The starting design was an antibody Fv, with a heavy chain (HC) and a light chain (LC), set against a DRBM domain-containing protein from Ceratobasidiaceae fungi. Every structure and binding effect described here was computed, and none was measured.

Target sequence: MSQHFHIWQNWYRQQSMPPPLHWSDAPMTHNGQSAWVTEATLNGRVVARSVASSKSTAQNECARQLLIFFRVPHN

Starting design: VH: EVQLVESGGNLVQPGGSLRLSCEVSGFSVSDYAMSWVRQAPGQGLEWLSIIVFGVFTLYAESVKDRFTISRPDSKNTLYLQMNSLRAEDTGTYFCARDSDDYLGELAVWGQGTTVTVSS VL: DIQMTQSPSSLSASVGDRVTITCQASQDRKSDTNWYQQKPGKAPKLLIYGNSNLHTGVSSKFSGSGSGTHFTLTISSLQPEDIATYYCQQVYSLRISFGGGTKVEIK

Here is the predicted structure of the unmutated complex.
Amino acid sequence: MSQHFHIWQNWYRQQSMPPPLHWSDAPMTHNGQSAWVTEATLNGRVVARSVASSKSTAQNECARQLLIFFRVPHN
Amino acid sequence: EVQLVESGGNLVQPGGSLRLSCEVSGFSVSDYAMSWVRQAPGQGLEWLSIIVFGVFTLYAESVKDRFTISRPDSKNTLYLQMNSLRAEDTGTYFCARDSDDYLGELAVWGQGTTVTVSS
Amino acid sequence: DIQMTQSPSSLSASVGDRVTITCQASQDRKSDTNWYQQKPGKAPKLLIYGNSNLHTGVSSKFSGSGSGTHFTLTISSLQPEDIATYYCQQVYSLRISFGGGTKVEIK
């Protein structure tokens, strides 16, 4: 569940000039059920977004999308 | 229509400076990743620098500390400031825009501008 | 960094021939390979992205394949308009690396 988030944070911390991302998490209703939407933006442009039943799941999926976008090696 | 037009290529002496411009139309520089790529006469392509959505920059080791990529907020123009120029910086300089999806897919290119560094 | 070794450096073939160009990455970083065509005096043009996907407007005579460290570009039937230098390219940790190029000529 948190594998991609961990890989992303390790990569991010190693950058001397990291991308200036803005993260947001918000509760929402999805298909009549409680959910979370997580977004990461770079200069106002969404580069990762996920809706999931838990905040940590949404964050991990956003991290996976960021790893792909920035071409960071991951499993 | 999407277009990239480079300008500012010139003959300069070693140790000199030059600023290249890439005027874009049909899109905003802040919405894409953009790169500078050069090609020495008769040689292959060499990536120099990237700016992502106008805010995040990286440089090839060969040009870091000498070259600066930038995008002024008030213009739809990409710049490459080149300082401490050397003979090996001679070549054609292209700007290129990434595709929508992934960094490094150089989908749109300008025609290039030529820089000659010679005494 | 990934170093891309491209072969052959040049080739000559007849009109209608099937042409294959290879590219080898110094390491397997799980990165896709893109391919570019550059005609004399012109800017490069993206042909293939993601190892095997045709860029919009590119002829289906071009095809790409490969994985790991070994990648190929194939031209199914060489024509005079295909005289160009072809470059492979990968991206690793935001850095772009090009192969040395393959110059394709017609006999």
């Amino acid at each position: 569940m948190s594998q991609h988030f961990h890989i992303w944070q390790n990569w991010y911390r190693q950058q001397s000039m990291p991308p200036p991302l803005h993260w947001s998490d918000a509760p929402m209703t999805h298909n009549g059920q409680s959910a979370w939407v997580t977004e990461a933006t770079l200069n106002g442009r969404v580069v990762a977004r996920s809706v999931a039943s838990s905040k940590s799941t949404a964050q991990n999926e956003c991290a996976r999308q960021l790893l792909i976008f920035f071409r960071v090696p991951h499993n | 229509e999407v277009q990239l037009v480079e300008s500012g290529g010139n003959l300069v002496q070693p140790g000199g400076s030059l600023r290249l411009s890439c005027e874009v139309s049909g899109f905003s520089v802040s919405d894409y990743a953009m790169s500078w790529v050069r090609q020495a006469p008769g040689q292959g392509l060499e990536w120099l620098s990237i700016i992502v959505f106008g805010v995040f920059t990286l440089y090839a080791e060969s040009v870091k500390d000498r070259f600066t990529i930038s995008r002024p907020d008030s213009k739809n123009t990409l710049y490459l400031q080149m300082n401490s120029l050397r003979a090996e910086d001679t070549g054609t300089y292209f700007c290129a825009r990434d595709s929508d999806d992934y960094l490094g897919e150089l989908a749109v290119w300008g025609q290039g501008t030529t820089v000659t560094v010679s005494s | 960094d990934i170093q891309m070794t491209q072969s052959p450096s040049s080739l000559s073939a007849s009109v209608g021939d099937r042409v294959t160009i290879t590219c080898q990455a110094s390491q397997d970083r799980k990165s896709d390979t893109n391919w570019y065509q550059q005609k004399p005096g012109k800017a490069p043009k993206l042909l293939i992205y993601g190892n095997s996907n045709l860029h919009t407007g590119v002829s289906s005579k071009f095809s790409g394949s490969g994985s790991g460290t070994h990648f190929t570009l194939t031209i199914s039937s060489l024509q005079p308009e295909d005289i160009a230098t072809y470059y492979c390219q990968q991206v690793y940790s935001l850095r772009i690396s090009f192969g040395g190029g393959t110059k394709v000529e017609i006999k």

Numbering runs sequentially along each chain. Binder residues carry an HC or LC label, and unlabelled residues belong to the target.

Three binder loops made the main contacts. In CDR-H2, HC V52, HC F53 and HC V55 gathered around target L42, while HC F56 lay against the loop prolines P18, P19 and P20. In CDR-H3, HC Y102 and HC L103 covered the helical residues I68, F69 and F70, and HC E105 formed a salt bridge with R71. CDR-L3 also met R71, and reached W11, F70 and P73.

## Trial 1: HC 53 and HC 101

The first trial paired F to I at HC position 53 with D to L at HC position 101. Predicted affinity fell, and the starting design was kept.

HC F53 had rested on the strand residues L42, R45 and V47 and on F69, whereas HC D101 only grazed F69. The variant could not be placed reliably on the target. Isoleucine may be too short to span that patch, but the effects of the two substitutions could not be separated.

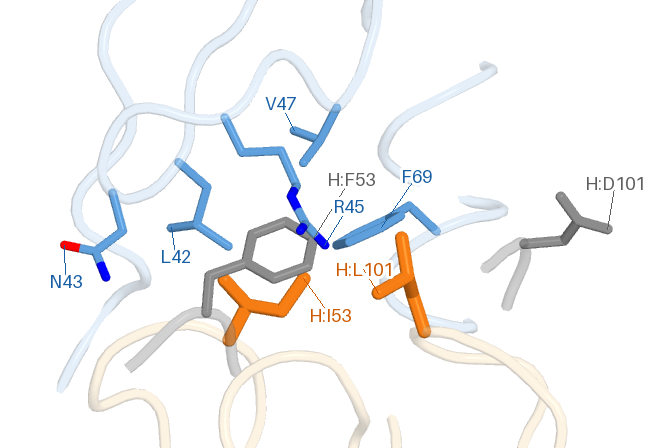
F to I at HC 53 and D to L at HC 101 near target L42, N43, R45, V47 and F69, with old side chains gray, new ones orange and target residues blue. Only one of the repeated predictions is pictured each time, with dashes for its possible hydrogen bonds; a bond that most other predictions lack is treated as absent in the text.

## Trial 2: HC 56 and LC 93

F to I at HC position 56 came with S to N at LC position 93. This pair came out behind the starting design in the prediction.

HC F56 had offered a flat ring to the target's prolines, and LC S93 had made a main-chain hydrogen bond with R71. With no dependable model of the new complex, either the missing ring or the bulkier asparagine could have been responsible.

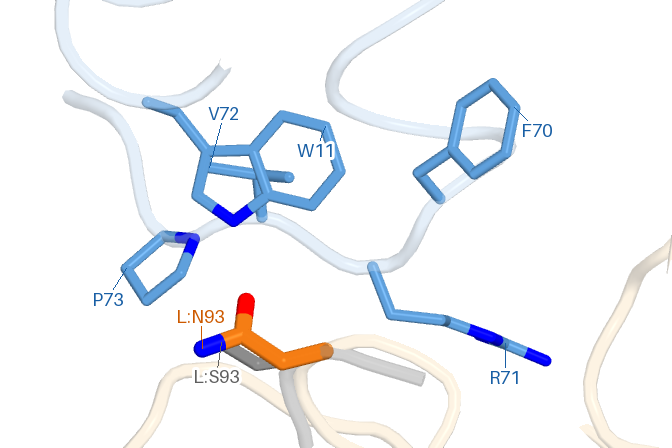
S to N at LC 93, laid onto the earlier design's pose, with target W11, F70, R71, V72 and P73.

## Trial 3: HC 102

With Y to E at HC position 102, predicted affinity rose, and the variant became the best design so far.

The tyrosine had leaned against I68 and R71. Glutamate instead formed a salt bridge with R71, suggesting that a negative charge suited this spot beside the arginine better than a ring did. The gain came even though HC E105 lost its own bridge to R71 and HC F56 slipped off P20.

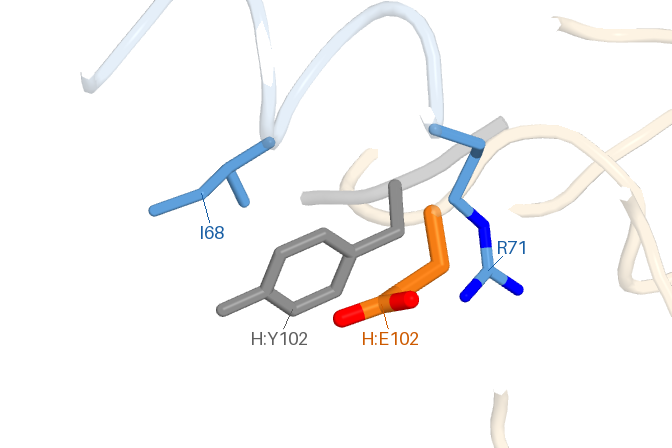
Y to E at HC 102, with target I68 and R71.

## Trial 4: HC 56

F to M at HC position 56 was expected to reduce affinity relative to the best design so far, and was not kept.

The phenylalanine had been touching P18, P19 and F70, while the methionine variant had no trustworthy placement. Aromatic faces stack well against proline rings, and a flexible methionine probably could not supply an equivalent surface.

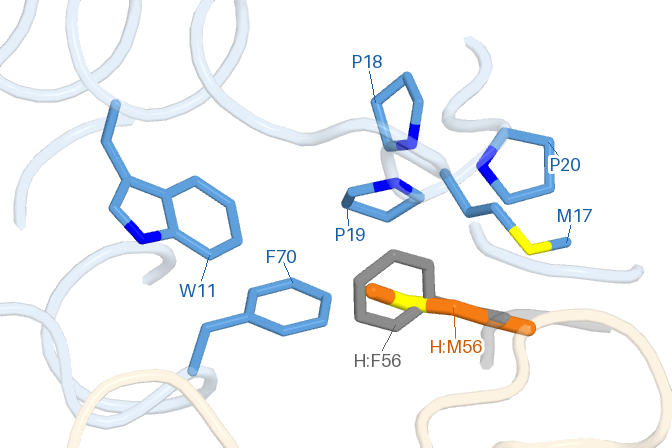
F to M at HC 56, with target W11, M17, P18, P19, P20 and F70.

## Trial 5: LC 93

After S to W at LC position 93, computed binding went down sharply, so the serine stayed.

LC S93 sat against W11 while its backbone bonded to that of R71. The variant's position on the target was uncertain, but a plausible reading is that tryptophan was too large for a place where the two main chains came so close.

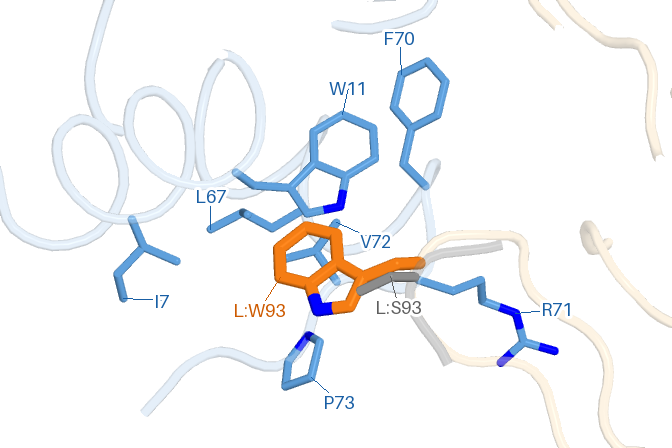
S to W at LC 93, laid onto the earlier design's pose, with target I7, W11, L67, F70, R71, V72 and P73.

## Trial 6: LC 94

L to K at LC position 94 gave what was expected to be a much weaker binder, and it was discarded.

The leucine had nestled against F70 and R71, with a main-chain hydrogen bond to F70. No reliable arrangement emerged for lysine. Its positive charge was probably unwelcome between a hydrophobic ring and a positively charged arginine.

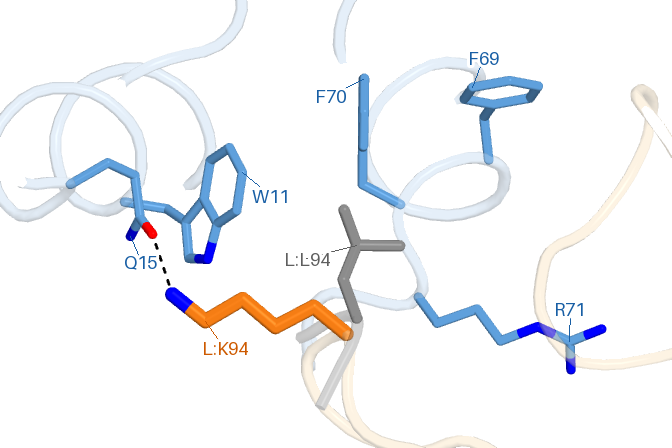
L to K at LC 94, with target W11, Q15, F69, F70 and R71.

## Trial 7: LC 29 and LC 91

This trial combined R to L at LC position 29 with V to Q at LC position 91. It came out far behind in the prediction, and neither was retained.

LC R29, in CDR-L1, had only brushed P73, whereas LC V91 lay against R71. That makes the longer, polar glutamine the likelier cause, although neither substitution was tested alone and the complex could not be modelled with confidence.

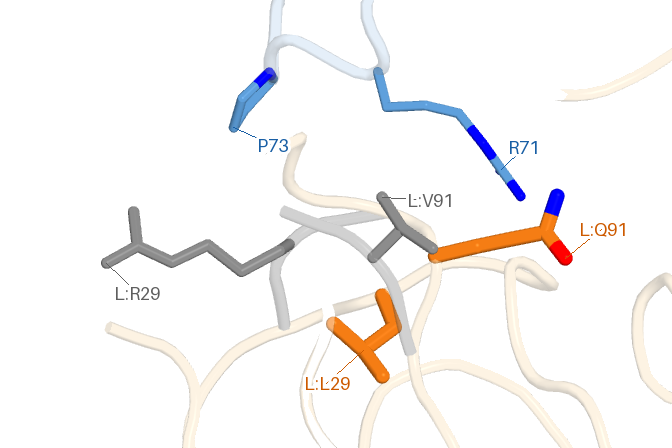
V to Q at LC 91 and R to L at LC 29, laid onto the earlier design's pose, with target R71 and P73.

## Trial 8: HC 30

S to N at HC position 30 left predicted affinity about the same, and the best design so far stood.

This CDR-H1 serine had skimmed N43 and R45, and the asparagine skimmed only N43. Exchanging small polar residues at the rim apparently mattered little.

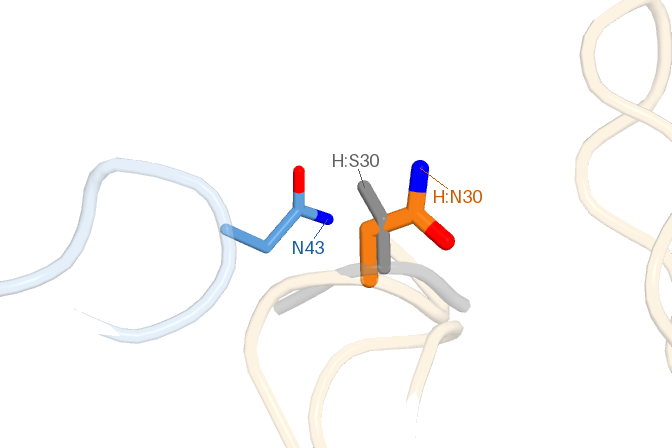
S to N at HC 30, with target N43.

## Trial 9: LC 31 and LC 93

S to R was made at both LC position 31 and LC position 93. Predicted affinity fell steeply, and both serines were kept.

LC S31 had been at the fringe of R71, and LC S93 had met both W11 and the R71 backbone. The variant yielded no dependable structure. Crowding and charge repulsion near R71 are both plausible, and neither arginine can be singled out.

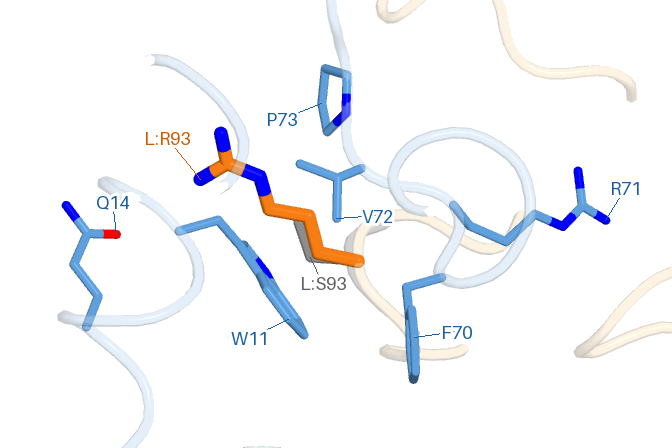
S to R at LC 93, laid onto the earlier design's pose, with target W11, Q14, F70, R71, V72 and P73.

## Trial 10: HC 56 and LC 29

F to Y at HC position 56 accompanied R to F at LC position 29. Computed binding went up, making this the best design so far.

HC Y56 kept the contacts with P18, P19 and F70 and added P20, while HC V52 gained contact with L42. LC F29 only brushed P73, as the arginine had. The contacts point toward the tyrosine, which preserved an aromatic face for the prolines, but the credit belongs to the pair.

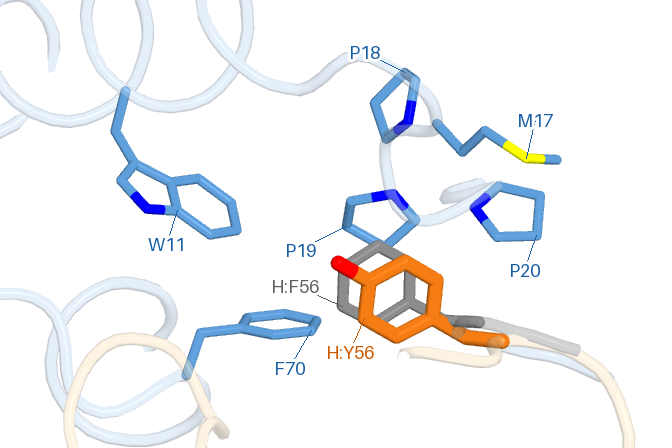
F to Y at HC 56, with target W11, M17, P18, P19, P20 and F70.

## Trial 11: HC 53

F to L at HC position 53 came out behind in the prediction and was set aside.

Leucine retained L42, R45 and the hydrogen bond to N43 that involved the backbone, but no longer reached V47 or F69. HC V52 also lost L42. Hydrophobicity alone seemed insufficient here, since it took the ring to bridge the target's strand and helix.

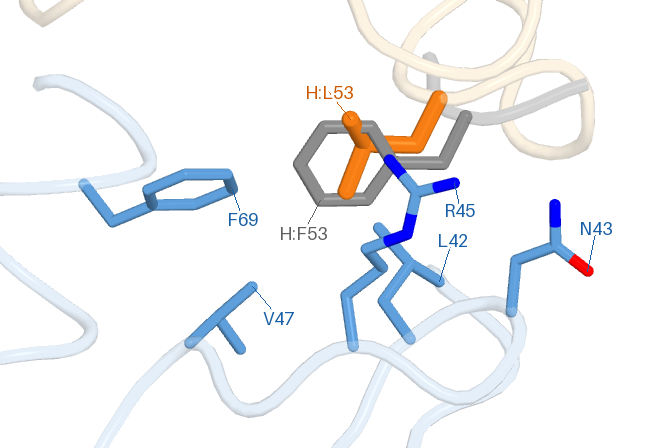
F to L at HC 53, with target L42, N43, R45, V47 and F69.

## Trial 12: LC 93

S to L at LC position 93 was expected to reduce affinity greatly, and was not carried forward.

In the best design so far, LC S93 now hydrogen-bonded to W11 as well as to the R71 backbone. Leucine adds bulk and has no hydroxyl, either of which might explain the loss, though the variant could not be positioned reliably.

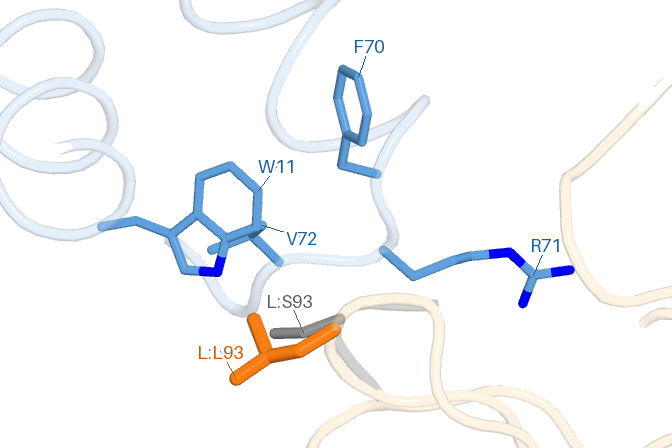
S to L at LC 93, laid onto the earlier design's pose, with target W11, F70, R71 and V72.

## Trial 13: HC 103 and LC 94

L to I was made at both HC position 103 and LC position 94. Predicted affinity rose substantially, and this became the best design so far.

HC I103 kept the leucine's contact with F69 and hydrogen bond to R71, adding contact with F70 and a main-chain bond to F69. LC I94 held on to F70 and also reached W11. Elsewhere, HC E102 gained F69, and HC Y56 traded F70 for M17, hydrogen-bonding to its backbone.

Isoleucine branches closer to the main chain than leucine does, which may have fitted these aromatic residues better and steadied the loops. The contribution of each substitution remained unknown.

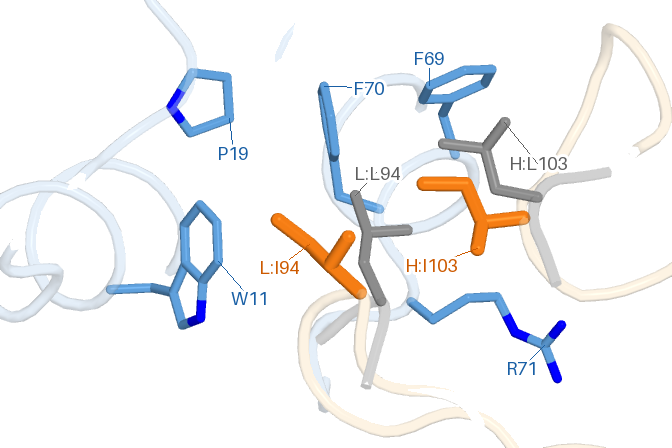
L to I at HC 103 and LC 94, with target W11, P19, F69, F70 and R71.

## Trial 14: HC 53

F to L at HC position 53 was tried in this new background. It was again expected to be a weaker binder, so the phenylalanine remained.

As before, leucine held L42, R45 and N43 but gave up V47 and F69. This time no loss appeared elsewhere, strengthening the inference that the ring's reach was what mattered.

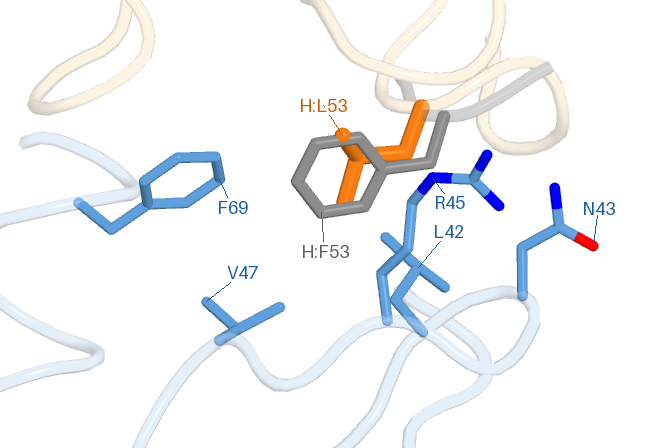
F to L at HC 53, with target L42, N43, R45, V47 and F69.

## Trial 15: HC 52

V to P at HC position 52 sent computed binding down a long way, and it was dropped.

The valine had touched L42 and F69, and the proline variant had no credible placement. Proline restricts the backbone and lacks an amide hydrogen, so it may have distorted CDR-H2 and displaced the neighbouring HC F53.

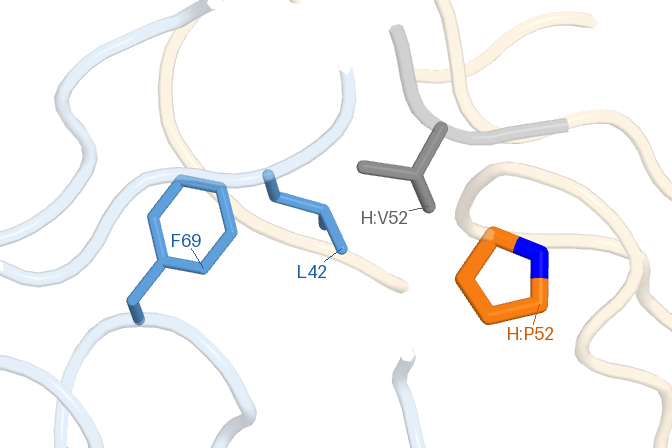
V to P at HC 52, with target L42 and F69.

## Trial 16: LC 93

With S to F at LC position 93, predicted affinity fell markedly, and the serine was retained.

Phenylalanine kept the main-chain bond to R71 and touched W11, V72 and P73. However, the hydrogen bond to W11 disappeared, and HC Y56 lost its packing against M17. Touching more of the target evidently did not compensate, consistent with a site suited to a small polar residue.

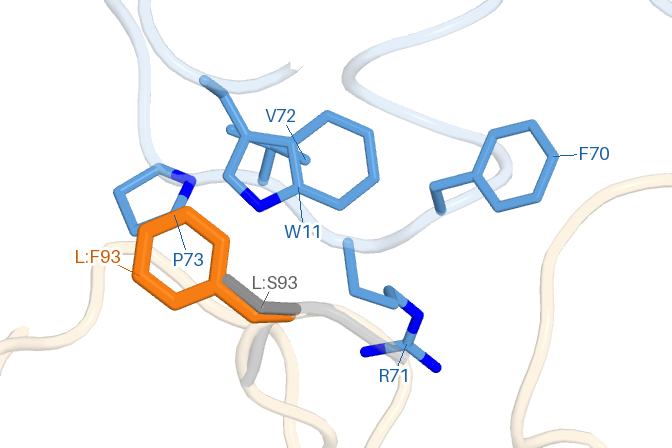
S to F at LC 93, with target W11, F70, R71, V72 and P73.

## The final design

The best design overall came from trial 13. It had a confidently modelled interface and was expected to be a much stronger binder than the start. It carried F to Y at HC position 56, Y to E at HC position 102, L to I at HC position 103, R to F at LC position 29 and L to I at LC position 94.

Final design: VH: EVQLVESGGNLVQPGGSLRLSCEVSGFSVSDYAMSWVRQAPGQGLEWLSIIVFGVYTLYAESVKDRFTISRPDSKNTLYLQMNSLRAEDTGTYFCARDSDDEIGELAVWGQGTTVTVSS VL: DIQMTQSPSSLSASVGDRVTITCQASQDFKSDTNWYQQKPGKAPKLLIYGNSNLHTGVSSKFSGSGSGTHFTLTISSLQPEDIATYYCQQVYSIRISFGGGTKVEIK

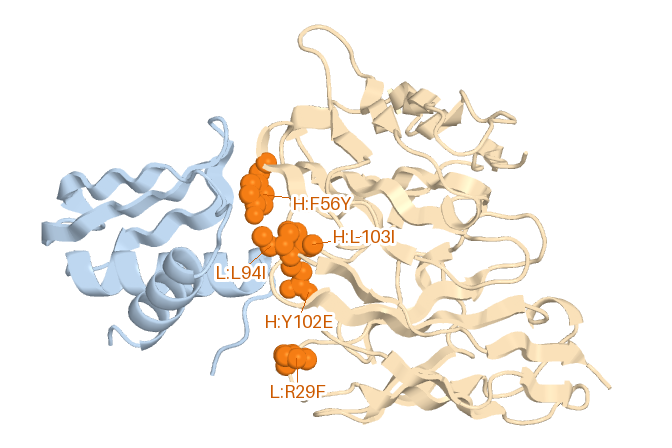
The whole final complex, with the target pale blue, the binder pale orange and side chains that differ from the start as orange spheres.

## What this target wants

The predictions favored hydrophobic side chains of the right shape around W11, F69 and F70, with isoleucines at HC 103 and LC 94 succeeding as a pair. They favored phenylalanine at HC 53 to span L42, R45, V47 and F69, with valine beside it at HC 52. Against the prolines they favored an aromatic ring at HC 56, where tyrosine could also bond to the M17 backbone.

Around R71, they favored glutamate at HC 102, although its salt bridge had given way to packing in the final model. There R71 also made hydrogen bonds with HC I103, LC S31, LC D32 and LC S93, and lay against LC V91. LC 93 was best left as serine, since every variant with something larger there came out behind in the prediction.

The predictions argued against bulk at LC 93, non-aromatic residues at HC 53 or HC 56, proline at HC 52, and added positive charge near R71.